# An antibody Fv against a four helix bundle protein

## The starting interface

The starting design was an antibody Fv set against a four helix bundle protein from the Microgenomates group. All structures and binding outcomes described here were computed rather than measured.

Target: MKGKVRKPEDIRERTFKFALRVIKLCKELPKNEINRVLINQVLRSGTSIGANLEEALGAHTKAEFTNSTNIAKKEARETNYWLRIMAESNSLKMKRRMENLLDEAEEILKILTSSVKKLKNT

Starting design: VH: QVQLQESGPGLVKPSETLSLTCTVSGFSLDDDYWHWVRQAPGKGLEWLGVIIDLYLIVYNTPFTSRLTISVDTSKNQFSLKLSSVTAADTAVYYCARQDSQDNYHWGQGTLVTVSS VL: EIVLTQSPDFQSVTPKEKVTITCRASQSVDSLLHWYQQKPDQSPKLLIKHASTLLSGIPSRFSGSGSGTDFTLTINSLEAEDAATYYCQQDLSFPLTFGQGTKLEIK

Backbone model:
């Protein structure tokens, strides 16, 4: 950031990049039986956020659009849960490595929560 | 007093990028929905897209490859960029606010002409 | 995409007469249809929302009716100031779409 203020990024682009960061994290985790389960859960939920936002593009009504966006929000909430478990179940080095990803996961959930509220009120 | 003011260059060359800004007074971009609509001279209204929430934007389908709508919360502005323009993109461009009661409030519009 | 087709495209009308403009949607929009008035060199102005709800400050000579696919804008005693182009807009589905417009002129 060379003196430039970052502008809000489209949530579909953010969630796509987030999914790639989740994949990268999962590749770097120690491969033990606990992490195998957590990786399976977080890969599914973490990649589903953006997938459901893409599905919303095909909606025929605002109600269908709202439903797909709400599913993305639910997947974001689940992903936050699995990432928090993963962070507490691994080394302090791994937990520190995960800090920025956890922050982004929470921001995505906040954004989608706000968006769903606005969509349901109209 | 609600004010929506479009601004940007009135003339753009073919193949270049059309860039417009809507400056919002009296309302936060966090609230309500924020639209871009255009109207070719002597023609009807064409919806381009909406910001549902600062980060959630829906585009009209023919524009998804050329159109970017973005937000600058620090200036309370939202913007439109349309790449690879042709004469067919000559239009008056409007920004509009849709409040929670589905009242639509329009800016005064700005003409953008695509010409060599 | 929901296509809105207005009738007529153009109408020349004597003051004090009743004017009826129709809007037909290619599929149901429930009651999520709005009517706008646009005068030359001006922005569109919302007259009626949700098929029949008259906006504050709009003269009572304007009314709207319909649901589903067939909608009507009525001006019950045309005034000279009503010369404008009128558009319907659906708000049920993305992308939002407008009718092609109906131009009213005063004789």
């Amino acid at each position: 950031m060379k003196g430039k203020v970052r502008k809000p990024e489209d949530i579909r682009e953010r969630t796509f990049k987030f999914a790639l960061r989740v994949i990268k994290l999962c590749k770097e985790l120690p491969k033990n039986e606990i992490n195998r389960v957590l990786i399976n859960q977080v890969l599914r939920s973490g990649t589903s956020i953006g997938a459901n936002l893409e599905e919303a593009l095909g909606a025929h009504t605002k109600a269908e659009f709202t439903n797909s966006t709400n599913i993305a929000k639910k997947e974001a909430r689940e992903t936050n849960y699995w990432l928090r478990i993963m962070a507490e179940s691994n080394s302090l080095k791994m937990k520190r490595r995960m800090e920025n990803l956890l922050d982004e996961a929470e921001e995505i959930l906040k954004i989608l929560t706000s968006s769903v509220k606005k969509l349901k009120n109209t | 007093q609600v004010q929506l003011q479009e601004s940007g260059p009135g003339l753009v060359k073919p193949s270049e990028t059309l860039s417009l800004t809507c400056t919002v007074s009296g309302f936060s971009l966090d609230d309500d929905y924020w639209h871009w609509v255009r109207q070719a001279p002597g023609k009807g209204l064409e919806w381009l897209g909406v910001i549902i929430d600062l980060y959630l934007i829906v585009y009209n389908t023919p524009f998804t490859s050329r159109l970017t709508i973005s937000v600058d919360t620090s200036k309370n502005q939202f913007s439109l960029k349309l790449s690879s323009v042709t004469a067919a993109d000559t239009a008056v461009y409007y920004c509009a606010r849709q409040d929670s009661q589905d009242n639509y409030h329009w800016g005064q519009g700005t003409l953008v002409t695509v010409s060599s | 995409e929901i296509v809105l087709t207005q009738s007529p495209d153009f109408q020349s009308v004597t003051p004090k007469e009743k004017v009826t403009i129709t809007c037909r949607a290619s599929q149901s929009v429930d009651s999520l249809l709005h009517w706008y008035q646009q005068k030359p060199d001006q922005s569109p102005k919302l007259l009626i929302k949700h098929a029949s709800t008259l906006l504050s400050g709009i003269p009572s000579r304007f009314s709207g009716s319909g649901s589903g696919t067939d909608f009507t804008l009525t001006i019950n005693s045309l005034e000279a100031e009503d010369a404008a182009t009128y558009y319907c807009q659906q708000d049920l589905s993305f992308p939002l779409t407008f009718g092609q417009g109906t131009k009213l002129e005063i004789k």

Numbering is sequential along each chain and follows no antibody scheme. Binder residues are labelled VH or VL, and unlabelled residues belong to the target.

CDR-H1 gathered around Lys118, which also formed a salt bridge with VH Asp53. CDR-H2 laid hydrophobic side chains against Pro8, Ile11, Phe65, Ile111 and Leu119, while CDR-L3 met His60, Thr61, Lys62 and Phe65.

## Around Lys118, Asn121 and Lys62

The first mutant, VH D32Y, replaced an aspartate whose backbone hydrogen-bonded to Lys118. With this replacement, predicted affinity stayed about where it was, and the starting design was kept. The tyrosine rested against Lys118 in place of that bond, and VH Asp53 gained a hydrogen bond to the Ser115 backbone, apparently an even trade.

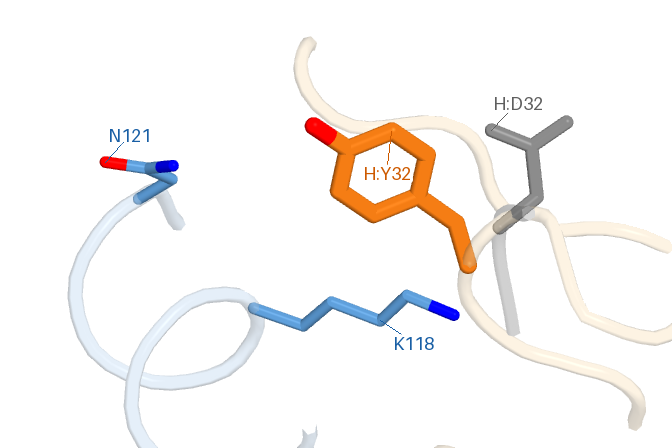
VH D32Y is shown near Lys118 and Asn121, with the old side chain gray, the new one orange and target residues blue. Only one of the repeated predictions is pictured each time, with dashes for its possible hydrogen bonds; only those that persist from model to model count as bonds in the text.

VH S100E changed a CDR-H3 serine that only grazed Asn121. Once it was made, the modelled interaction was severely undermined. No reliable pose emerged, and so faint an original contact does not explain the loss.

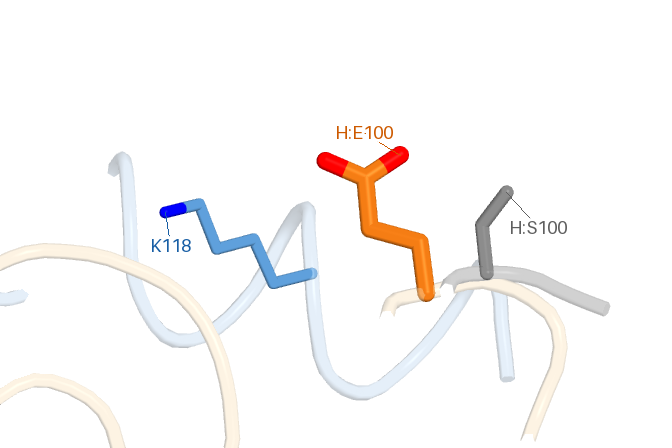
VH S100E is shown with Lys118.

VL D91Q altered an aspartate that held Lys62 through a salt bridge and a backbone hydrogen bond. As long as it was included, the binder was predicted to underperform the best design so far. Its placement was uncertain, but neutral glutamine presumably gave up the attraction to the lysine.

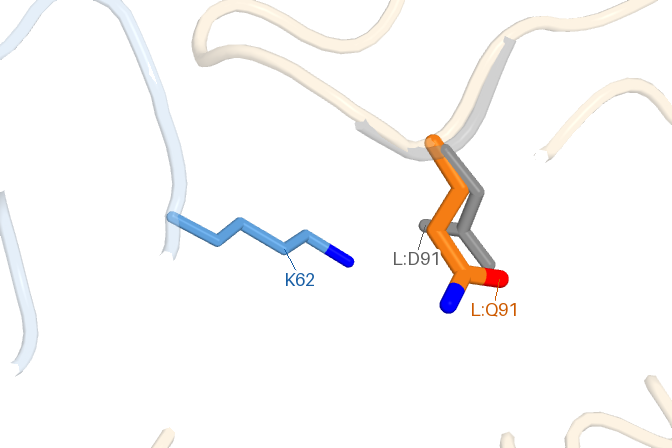
VL D91Q is overlaid on the earlier pose beside Lys62.

## CDR-H2 and the surrounding loops

In VH Y33D + VH Y55I + VL L92T, the original VH Tyr33 had touched and hydrogen-bonded to Lys118 and Thr122. VH Tyr55 had lain against Pro8 and Ile111, and VL Leu92 against Thr61, their backbones bonding to Ile11 and Lys62 respectively. This form was predicted to grip the target far less tightly. Its contacts could not be assigned, though the loss of aromatic surface was a plausible cause.

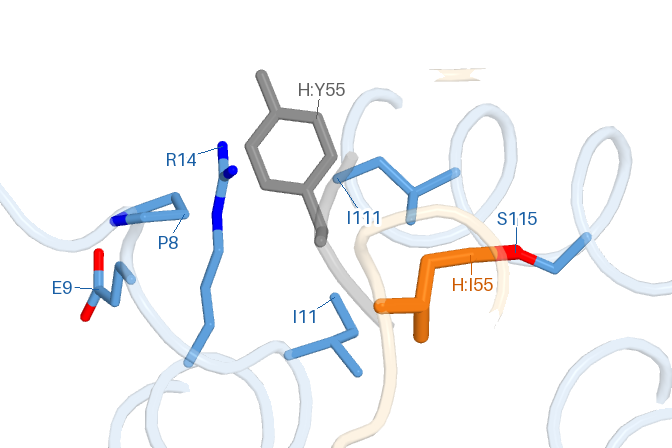
VH Y55I is shown among Pro8, Ile11, Arg14 and Ile111.

VH D31E + VH I52H changed an aspartate at the fringe of Lys118 and an isoleucine that contacted Phe65 and Leu119 while its backbone bonded to Lys118. Seemingly, this mutant's computed affinity was much lower than that of the best design so far. No dependable structure resulted. Polar histidine may have suited the hydrophobic patch poorly, although its effect was not isolated.

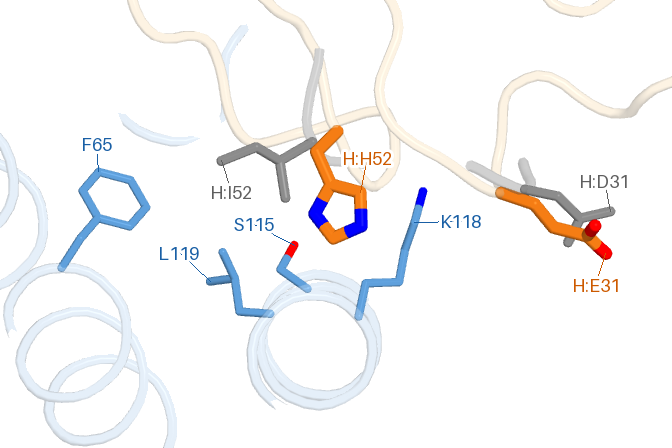
VH D31E + VH I52H is overlaid on the earlier pose near Phe65, Lys118 and Leu119.

VH I52F + VL D91E replaced the same isoleucine and the aspartate paired with Lys62. With both replacements, predicted affinity fell steeply, and the binding geometry was uncertain. Because hydrophobicity and charge were conserved, the extra size of one or both side chains may have been the problem.

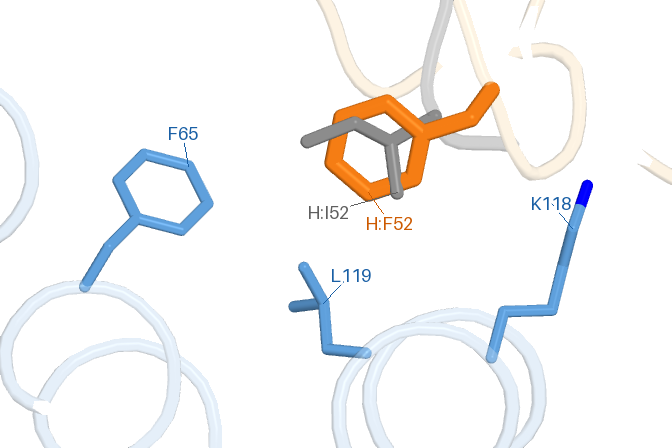
VH I52F is overlaid on the earlier pose beside Phe65, Lys118 and Leu119.

VH L56M exchanged a leucine nestled against Ile11 and Phe65. Once this was made, the computed interaction was greatly weakened, leaving no trustworthy pose. Methionine is also hydrophobic but is longer and more flexible, which suggested that the site depended on leucine's branched shape.

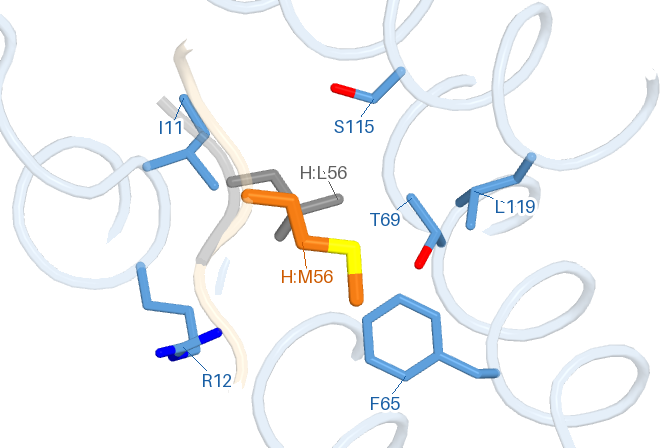
VH L56M is overlaid on the earlier pose among Ile11, Phe65, Thr69 and Leu119.

VH Y55F + VH L56N + VL D91I changed the tyrosine on Pro8 and Ile111, the leucine on Ile11 and Phe65, and the acidic partner of Lys62. With these included, the binder was expected to fall far short of the best design so far. It could not be placed reliably. The missing hydroxyl, a polar amide at a hydrophobic site and the lost charge could each have contributed.

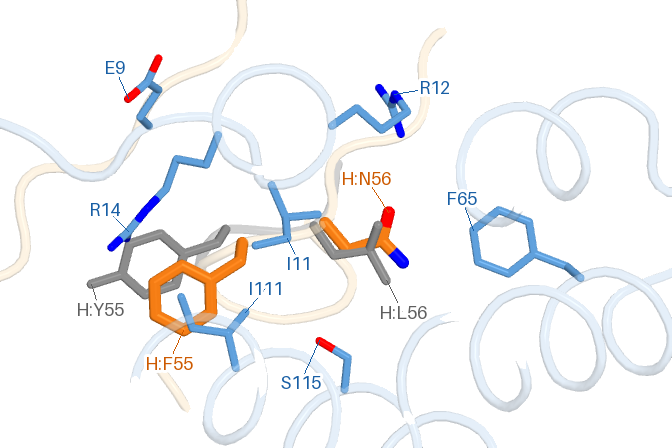
VH Y55F + VH L56N is overlaid on the earlier pose near Ile11, Phe65 and Ile111.

## The Lys62 and Phe65 surface

VL D91Y + VL L96R replaced the aspartate bridged to Lys62 and a leucine that brushed the same lysine. This form held the target much less tightly in the prediction and had no well-defined pose. Removing an acid while adding a base probably made the pocket inhospitable to lysine, and the added bulk may have crowded it.

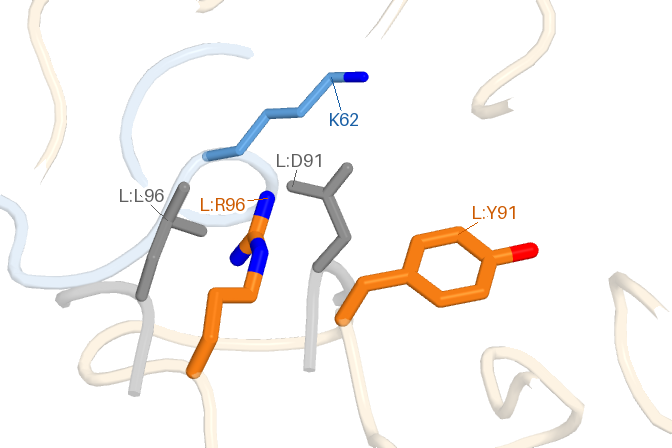
VL D91Y + VL L96R is shown with Lys62.

VH L56H + VL F94V changed residues that both leaned on Phe65, the leucine also reaching Ile11 and the phenylalanine Lys62. The mutant's predicted affinity appeared far below that of the best design so far. Its new contacts were unresolved, but a more polar side chain and a smaller one would both be likely to cover Phe65 less well.

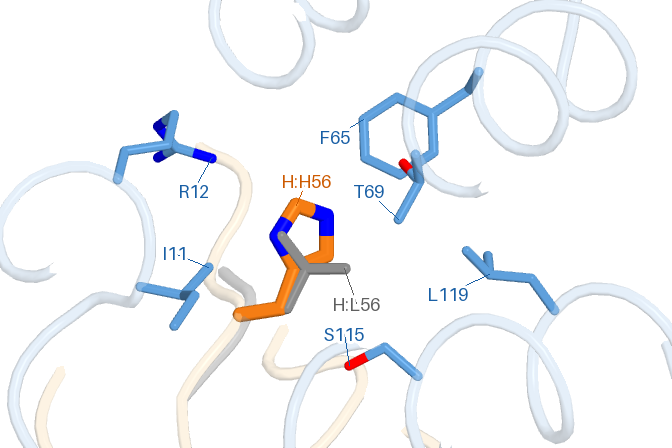
VH L56H is overlaid on the earlier pose among Ile11, Phe65 and Leu119.

## The edges of the interface

VH D31G + VH L54F + VH Y55D altered an aspartate that skimmed Lys118, a leucine that skimmed Pro8, and the tyrosine seated on Pro8 and Ile111. With these replacements, computed affinity dropped sharply, and no credible pose was found. Putting a short acid against nonpolar residues was a likely cost, though it could not be separated from the other changes.

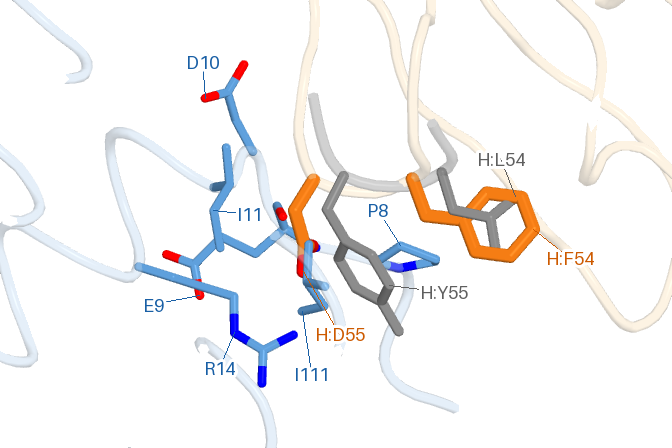
VH L54F + VH Y55D is overlaid on the earlier pose near Pro8, Glu9, Asp10 and Ile111.

VH L54A + VL S31N + VL L32K trimmed the leucine near Pro8 and changed CDR-L1 residues that had no lasting contact with the target. Once these were made, the predicted interaction was badly undermined. The pose was uncertain, and the sparse original contacts offered no explanation.

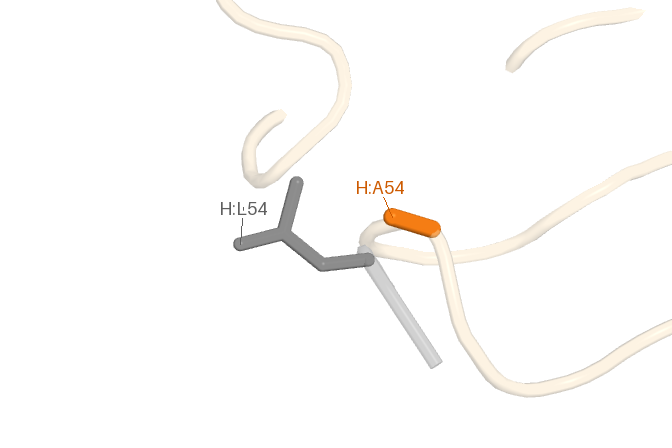
VH L54A is shown with no target residue close enough to draw.

The next mutant carried VL L32K alone, replacing a leucine that had not consistently reached the target. As long as it was included, the binder was predicted to outbind the best design so far, and it was carried forward. The lysine only grazed Thr122. Elsewhere, framework VH Thr73 gained hydrogen bonds to the backbone of Val5 and Arg6, while VL Asp91 lost its salt bridge to Lys62 and VL Ser93 its bond to His60. The benefit may therefore have been indirect. The preceding mutant's loss evidently did not come from this lysine alone.

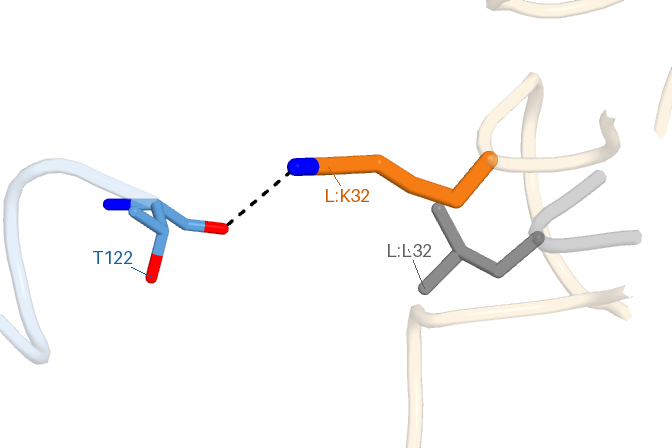
VL L32K is shown beside Thr122.

## The VH loops across Lys62, Phe65 and Lys118

VH D32Y + VH Q98E + VL P95H changed the aspartate whose backbone bonded to Lys118, along with a glutamine and a proline that lacked stable target contacts. This form was predicted to grip the target more tightly and became the best design so far. The pose shifted, VH Glu98 formed a salt bridge with Lys62, and VL Asp91 regained its own. VH Tyr32 kept the backbone bond, while VL His95 made no lasting contact. VH Tyr33 now reached Leu119 and VH Ser100 met Thr122, whereas VH Leu54 left Pro8 and VH Thr73 lost some of its bonding. Added negative charge at Lys62 was a plausible source of the gain, especially as VH D32Y had earlier been neutral, but no mutant isolated it.

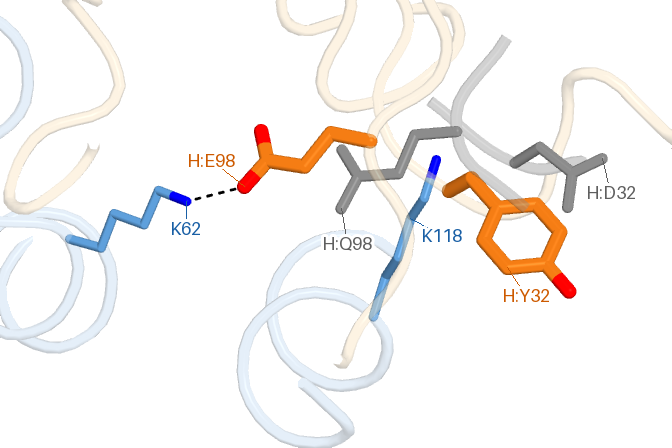
VH D32Y + VH Q98E is shown with Lys62 and Lys118.

VH D53I + VH L56T + VH D102E replaced an aspartate that touched and hydrogen-bonded to Ser115, the leucine on Ile11 and Phe65, and an aspartate in marginal contact with Lys62. Seemingly, the modelled affinity was much lower than that of the best design so far. No pose could be trusted, but losing the bond to Ser115 or the leucine's hydrophobic surface could account for the result.

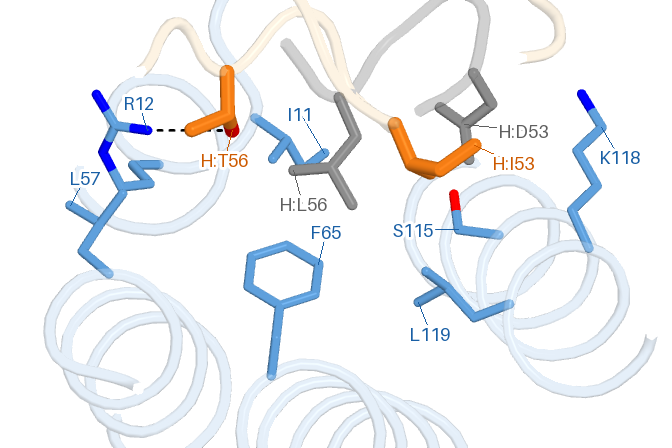
VH D53I + VH L56T is shown among Ile11, Phe65, Ser115 and Lys118.

VH I52G removed the side chain that lay against Phe65 and Leu119. With glycine there, predicted affinity fell heavily, and the complex had no settled geometry. The replacement probably left a cavity and loosened the loop. Together with the histidine and phenylalanine mutants, this suggested a need for a medium-sized aliphatic residue.

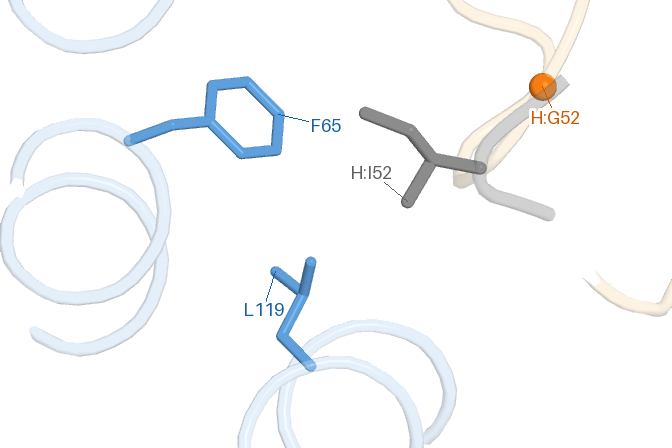
VH I52G is shown beside Phe65 and Leu119.

VH D30S + VH L54A changed an aspartate bonded through its backbone to Lys118 and a leucine that no longer made steady contact. Once both were made, the predicted interaction was strengthened, and both were kept. The serine preserved the backbone bond and the alanine made no consistent contact, while VH Tyr33 lost its packing against Leu119 and VH Asp53 its packing against Ser115. These contacts did not explain the gain.

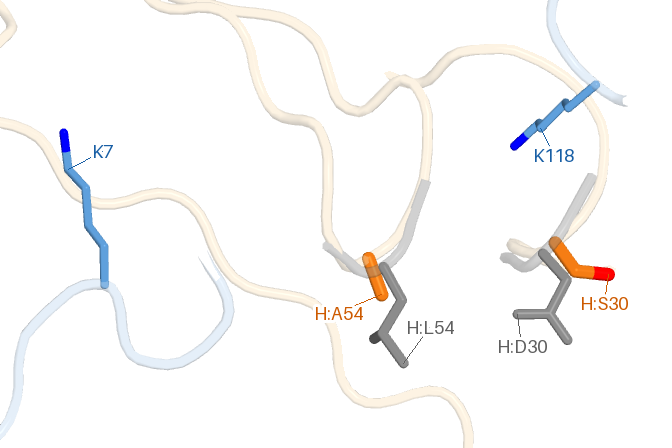
VH D30S + VH L54A is shown with Lys7 and Lys118.

## The whole interface

The best design overall carried VH D30S + VH D32Y + VH L54A + VH Q98E + VL L32K + VL P95H. It was predicted to bind far better than the starting design, and its interface was modelled with confidence.

Final design: VH: QVQLQESGPGLVKPSETLSLTCTVSGFSLSDYYWHWVRQAPGKGLEWLGVIIDAYLIVYNTPFTSRLTISVDTSKNQFSLKLSSVTAADTAVYYCAREDSQDNYHWGQGTLVTVSS VL: EIVLTQSPDFQSVTPKEKVTITCRASQSVDSKLHWYQQKPDQSPKLLIKHASTLLSGIPSRFSGSGSGTDFTLTINSLEAEDAATYYCQQDLSFHLTFGQGTKLEIK

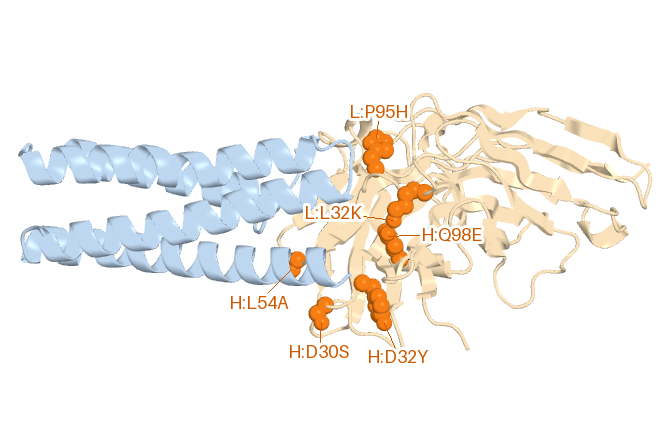
The final complex is shown with the target pale blue, the binder pale orange and side chains that differ from the start as orange spheres.

The predictions favored a closely fitted hydrophobic center, with VH Ile52, VH Leu56, VH Val58 and VL Phe94 surrounding Phe65. Aromatic residues flanked it, VH Tyr33 on Lys118 and Thr122 and VH Tyr55 on Glu9 and Ile111, although these were only replaced alongside other residues.

The target's lysines called for different partners. Lys62 was best served by acids at VL 91 and probably VH 98, together with the backbone of VL Leu92. Lys118 bonded to the backbone at VH 30, 32 and 52, and the first two positions did not need acidic side chains. Nearby, VH Asp53 supplied a short polar partner for Ser115.

The predictions argued against changing size, shape or polarity at VH 52 and VH 56, even from leucine to methionine. They also disfavored replacing VL Asp91 or placing glutamate at VH 100. Predicted gains came from positions whose side chains had contributed little to the interface, with the hydrophobic center left intact.